The target is an NAD(FAD)-dependent dehydrogenase from unclassified Candidatus Bathyarchaeota.

Target sequence, possibly one domain of the protein: MRRIEVTCILCPVGCRLTVTEEDGEWKVEGYGCRRGLAYGLEEAQNPSRVLITVIPVDDGELPVVPVKTSKPIPKNLLLKASKALAGLRVKAPVRLGQVIARNLLDLDVNIVATRSIKARRDRVEADGQK

Starting nanobody binder, numbered sequentially along the chain: QVQLVESGGRLVQTGGSLRLSCAASGDIDDILRLGWFRQAPGKEREFVAAISVFSGKTYYADSVAGRFTISRDNAKNTVALQMNSLKPEDTAIYYCAARAIDFSIYGYDYWGQGTQVTVSS

Computed backbone of the complex, before any changes:
Amino acid sequence: MRRIEVTCILCPVGCRLTVTEEDGEWKVEGYGCRRGLAYGLEEAQNPSRVLITVIPVDDGELPVVPVKTSKPIPKNLLLKASKALAGLRVKAPVRLGQVIARNLLDLDVNIVATRSIKARRDRVEADGQK
Amino acid sequence: QVQLVESGGRLVQTGGSLRLSCAASGDIDDILRLGWFRQAPGKEREFVAAISVFSGKTYYADSVAGRFTISRDNAKNTVALQMNSLKPEDTAIYYCAARAIDFSIYGYDYWGQGTQVTVSS
């Protein structure tokens, strides 16, 4: 028997769901509406998470920038997503919300910066070269 | 390393149907897309269809949209191309191809040896 706890995010009530599975039979308890029931079943069977990590920054005041996925991705793909990002670098400056990579794993998910990183002063190009 | 082996190519009449299959083996955990390309005599190799491993999205060349269907069997690590309403213009060597998970690489990294499809008038 598998058992997980899920908080429903469909409305402000935030029902605490208990989802159990035994021999392929799924049950959801604690929901306050039919949408909460469906949410609990889907989340238990196909859990998803926002990936949060860092990307190296060239010529930045900091050596890395924190990034996240623009929406949750399947939990079982977090390792593959991290491996896919391992080769990425970004050149300073980095802006908050800047898209660092598009269409991660063909999931229609972007990688976005969660803070700004200024270029180092001793390497800053005059007025951005443009 | 990924190995791709196509099968199912043969002679068929115009208007007929044919199903190609491609078996993938080796380091398949790092494959992003599986697809089909074709090369007719005297022409450049062209994209036919692809399927994304993780999202299940499918992609088709305009010349085959609505007539060809790509599908994938996760349990057997195979990809198939169902070809309906075949035309003489579909005559080509059909290649299975795989694209790795890598933001720094364009195009497809692995190729099969090809299977001949011939559509007679």

All structures and binding effects here are model predictions, and experiments might show something different.

Binder L32, in CDR1, rests against target L105 and D106. Is predicted binding lower or higher after L32A? Neither; it is essentially the same, and the starting design remains the incumbent. Alanine only grazes those residues, while nearby contacts shift: among other changes, binder R99 gains a salt bridge to target D106, and binder S55 loses its hydrogen bond to that residue's backbone. Gains and losses may roughly cancel.

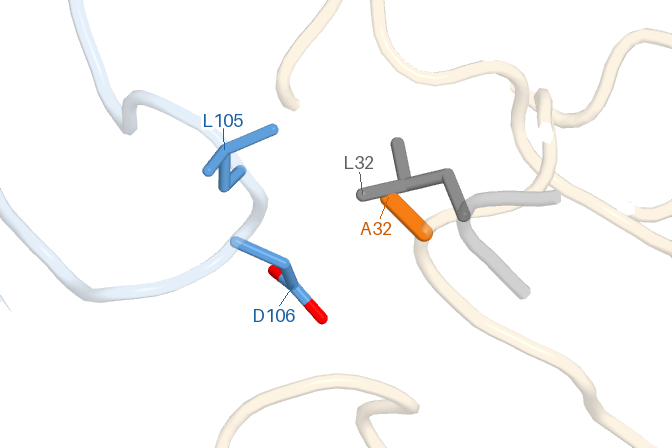
L32A beside target L105 and D106, with the old side chain gray, the new one orange and target residues blue. Here and below, any dashes link polar atoms that lie close in one sampled model; the text goes by what most predictions agree on, which may be fewer bonds.

Binder S52, in CDR2, lies against target D106 and hydrogen-bonds to it. What does S52I do to the interaction? It is predicted to loosen it greatly, so serine stays. The variant cannot be placed reliably on the target. Isoleucine removes the hydroxyl and adds branched, nonpolar bulk, probably a poor match for a nearby carboxylate.

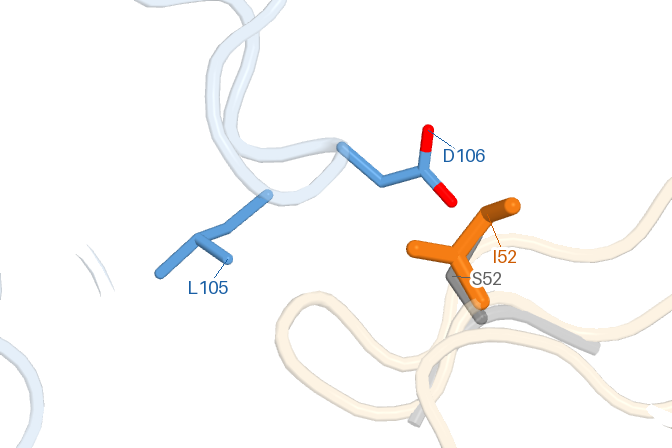
S52I laid onto the earlier design's pose, near target L105 and D106.

In CDR3, binder D102 and I105 make no lasting contact with the target. Is D102S/I105T predicted to strengthen or weaken binding? To strengthen it, and this variant becomes the incumbent. Binder S102 brushes target A84, T105 still has no steady partner, and binder F103 now also meets target L85. Shedding a charge might help the loop settle on a nonpolar surface, but this trial cannot divide the credit between the substitutions.

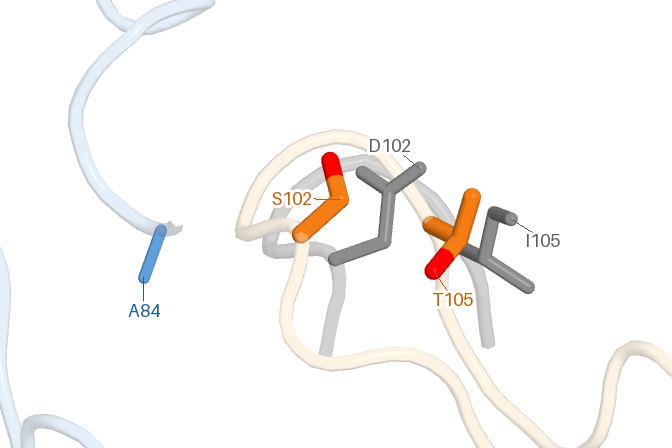
D102S/I105T, shown with target A84.

The backbone of binder D29 hydrogen-bonds to target K80, and binder D30 forms a salt bridge with target K83. Is computed binding lower or higher after D29Q/D30Y? Much lower, and the incumbent stands. No dependable bound structure emerges. Removing neighboring negative charges plausibly costs attraction to these lysines, though either substitution could be responsible.

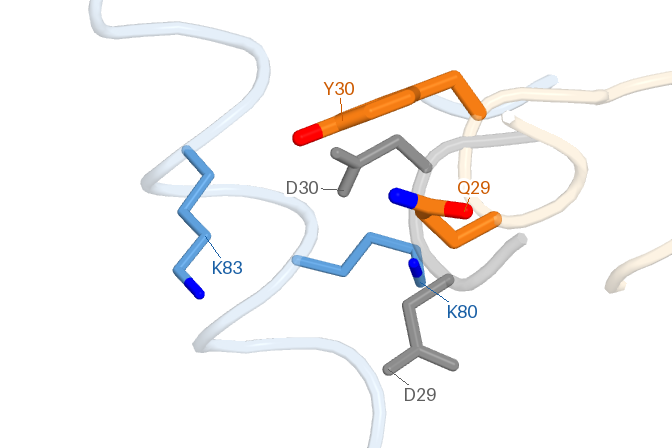
D29Q/D30Y, shown with target K80 and K83.

Binder S104 has no steady partner on the target. What does S104V do to the interaction? It tightens the modelled interaction and is carried forward. Valine settles against target G87, while binder R33 loses its packing against target D106 but keeps the salt bridge. Glycine leaves the target's backbone exposed, and a compact nonpolar side chain may cover it better than serine does.

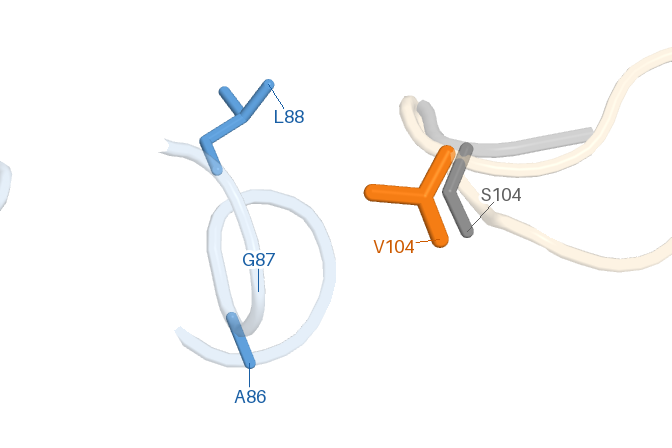
S104V beside target A86, G87 and L88.

Binder L32 contacts target L105 and D106, and binder S52 hydrogen-bonds to that same aspartate. Should we expect L32G/S52K to strengthen or weaken binding? It is predicted to weaken it sharply and is dropped. The binder's placement becomes uncertain. Lysine offers an opposite charge to the aspartate but may be too long for this site, while glycine removes a packing side chain and could make CDR1 floppier.

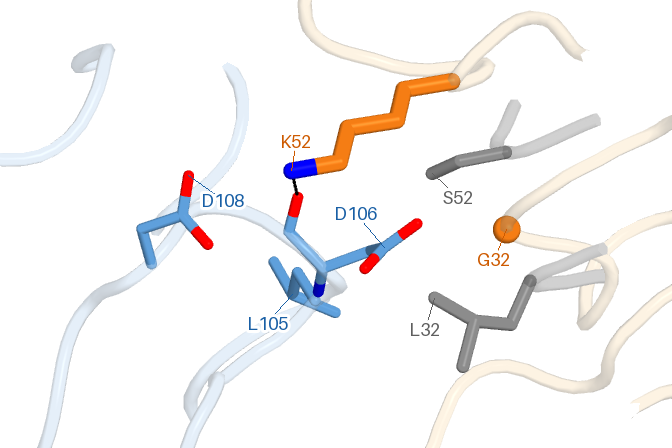
L32G/S52K near target L105, D106 and D108.

Binder F103 lies in a nonpolar patch formed by target A84, L85, L88, A101 and L104, while binder S52 holds target D106. Is predicted binding lower or higher after S52D/F103S? Far lower, so neither substitution is kept. There is no trustworthy complex to inspect, but chemistry suggests problems at both sites: aspartate would face another negative charge, and serine would leave the patch largely uncovered.

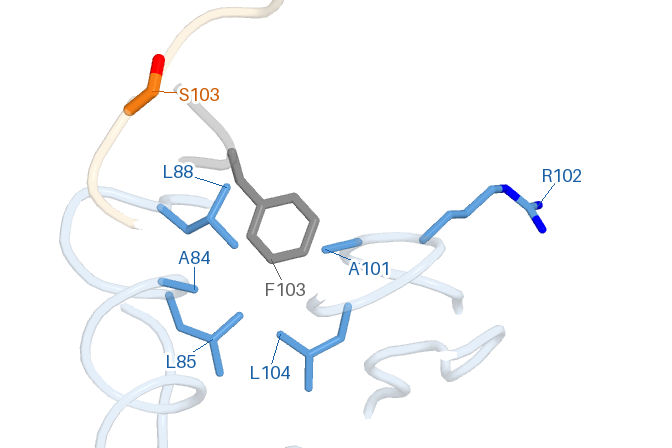
F103S laid onto the earlier design's pose, among target A84, L85, L88, A101, R102 and L104.

Binder D29 reaches target K80 through a backbone hydrogen bond. What does D29Q alone do to the interaction? Nothing notable; the predicted interaction holds, and the incumbent keeps D29. Glutamine makes the same bond, which needs no particular side chain. This points to D30Y, alone or in combination, as the likelier cause of the loss with D29Q/D30Y.

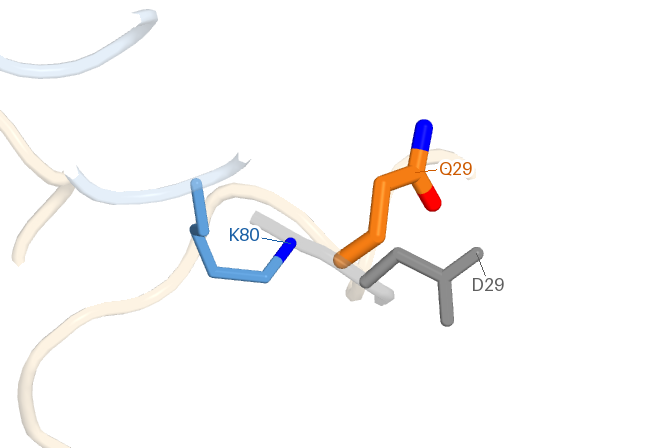
D29Q beside target K80.

With binder D29 bonded to target K80 and binder S52 to target D106, is D29F/S52G predicted to strengthen or weaken binding? To weaken it, leaving the incumbent in place. Phenylalanine preserves the backbone bond. Glycine loses serine's hydrogen bond and scarcely reaches target D106, although binder S55 now leans on that residue. The missing hydroxyl is the likelier cause, but the trial does not isolate it.

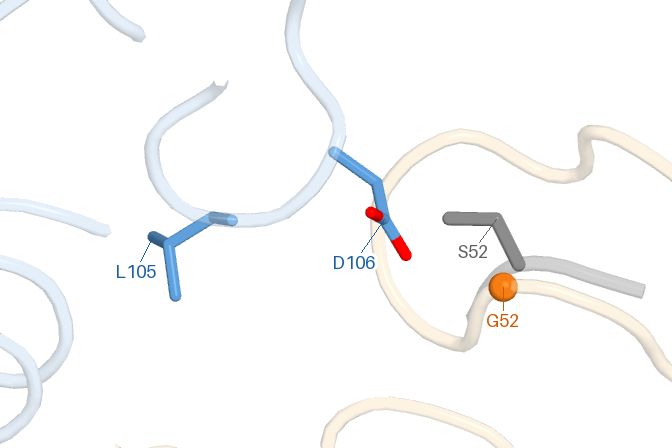
S52G beside target L105 and D106.

Binder F54 sits against target L77, K80 and L105, and binder F103 covers the patch around target A84 and L104. What does F54M/F103N do to the interaction? It loosens the computed interaction severely and is set aside. Methionine keeps target K80 and L105 but loses L77, and asparagine makes no stable contact. Binder D29 also loses its bond to target K80, which binder I101 now touches. A polar amide facing the nonpolar patch probably accounts for much of the loss, though F54M may contribute.

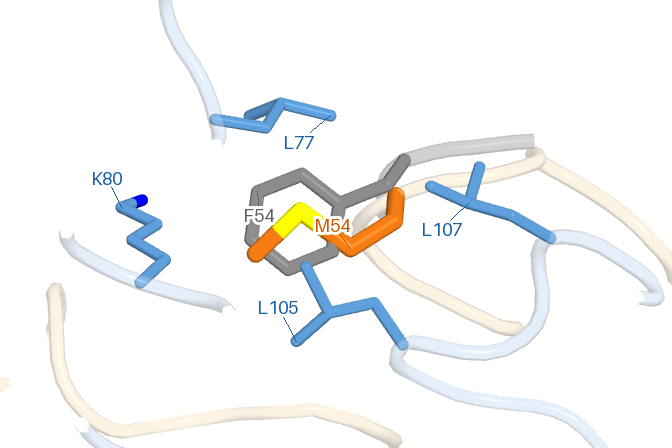
F54M among target L77, K80, L105 and L107.

Return to binder D29 and S52, hydrogen-bonded to target K80 and D106 respectively. Is modelled binding lower or higher after D29R/S52T? Lower, and the incumbent is unchanged. Arginine retains the backbone bond, whereas threonine touches target D106 without hydrogen-bonding to it. Added packing by binder D30, R33 and I101 does not make up the difference. Threonine's methyl group may turn its hydroxyl away, and arginine may also be unwelcome near the target's lysines.

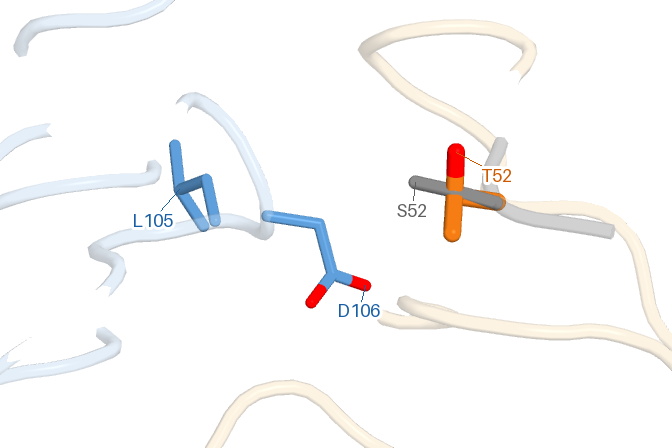
S52T beside target L105 and D106.

Binder S55 hydrogen-bonds to the backbone of target D106, a residue that binder Y59 only skims. Is S55G/Y59Q expected to strengthen or weaken binding? The prediction is weaker binding, so the pair is not kept. Neither new residue holds a contact with the target. Losing the serine's bond is a reasonable explanation, although the tyrosine may matter too.

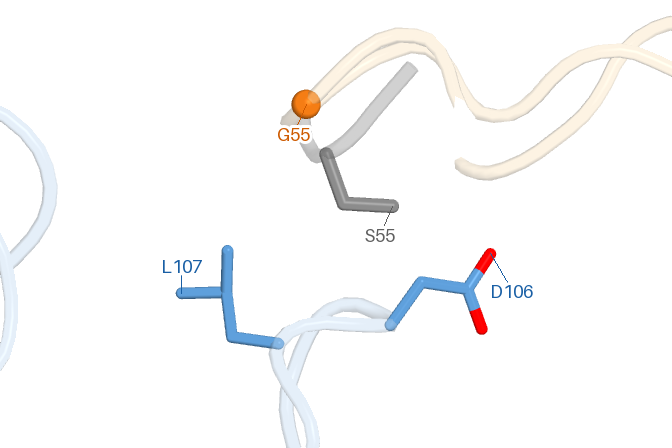
S55G near target D106 and L107.

Binder F103 contacts target A84, L85, L88, A101 and L104, while binder D109 has no regular partner there. What does F103L/D109Q do to the interaction? It is predicted to tighten it, and the variant becomes the incumbent. Leucine keeps target A84, L85 and L104, gives up L88 and A101, and adds a backbone-to-backbone hydrogen bond with A84. Binder V104 picks up target L88, and binder I101 meets target K80. A smaller nonpolar side chain may let the loop draw closer. Binder Q109 makes no steady contact, but removing the charge there could also help.

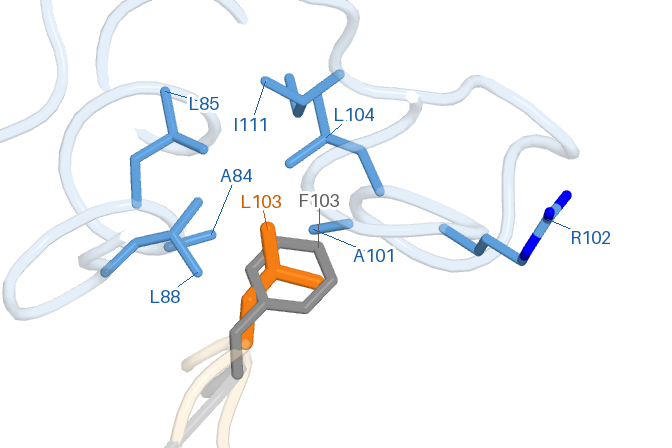
F103L among target A84, L85, L88, A101, R102, L104 and I111.

Binder R33 forms a salt bridge with target D106, and binder V104 lies over target G87 and L88. Is predicted binding lower or higher after R33N/V104W? Much lower, and the incumbent stays. No convincing bound arrangement is found. Asparagine cannot supply arginine's charge or reach, and tryptophan may be too large to lie against this target loop; either could explain the result.

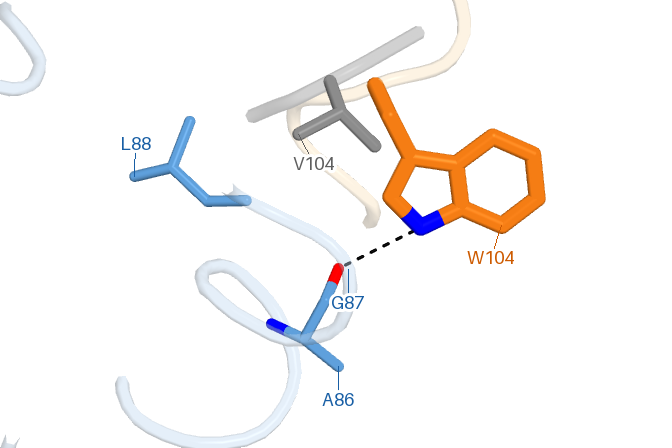
V104W beside target A86, G87 and L88.

Binder G56 in CDR2 and Y106 in CDR3 both lack persistent target contacts. Is G56S/Y106R predicted to strengthen or weaken binding? Neither; predicted binding stays about the same, and the substitutions are not adopted. The new residues do not engage the target either, which probably explains the indifference.

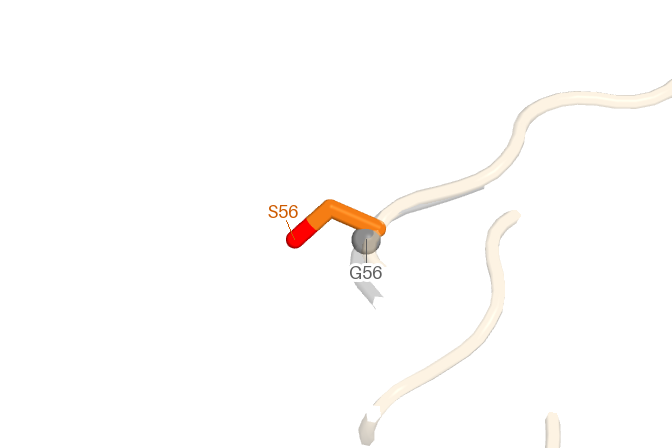
G56S, with no target residue close enough to be drawn.

The best design overall carries D102S/F103L/S104V/I105T/D109Q, all in CDR3. Its predicted binding is far better than that of the starting design, and confidence in its modelled interface is moderate.

Final sequence: QVQLVESGGRLVQTGGSLRLSCAASGDIDDILRLGWFRQAPGKEREFVAAISVFSGKTYYADSVAGRFTISRDNAKNTVALQMNSLKPEDTAIYYCAARAISLVTYGYQYWGQGTQVTVSS

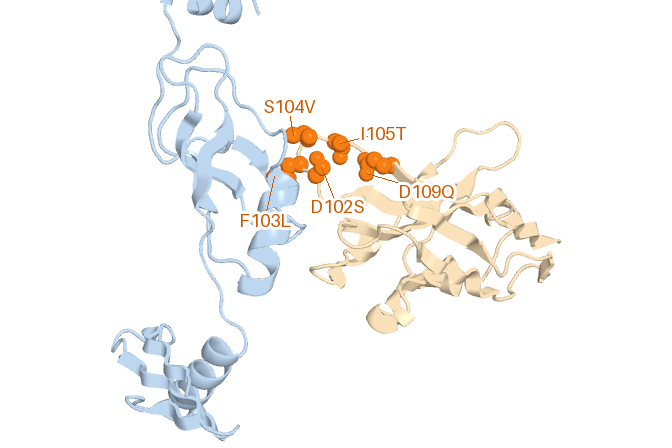
The whole final complex, with the target pale blue, the binder pale orange and the side chains that differ from the start as orange spheres.

What, then, does this target want from a binder? Around target D106, the predictions favor a close polar fit: binder R33 for the salt bridge, S52 for a hydrogen bond, and S55 for a bond to the backbone. Every variant that replaces S52 fares worse, although only isoleucine is tried alone. Beside this cluster, binder L32, F54 and I101 cover target L105 with nonpolar side chains, and alanine is tolerated at position 32.

Along the target's helix, the predictions favor keeping an acid at binder position 30, which in the final design forms salt bridges with target K80 and K83. Binder position 29 works through its backbone and accepts glutamine. Over target A84, L85, G87, L88 and L104, the favored side chains are nonpolar and moderate in size, with leucine at binder position 103 and valine at 104.

The changes to avoid, judging mostly from paired substitutions, are bulk, charge or a missing hydroxyl at binder position 52, a small polar residue at 103, a very large one at 104, and the loss of the salt bridges and hydrogen bond made by D30, R33 and S55.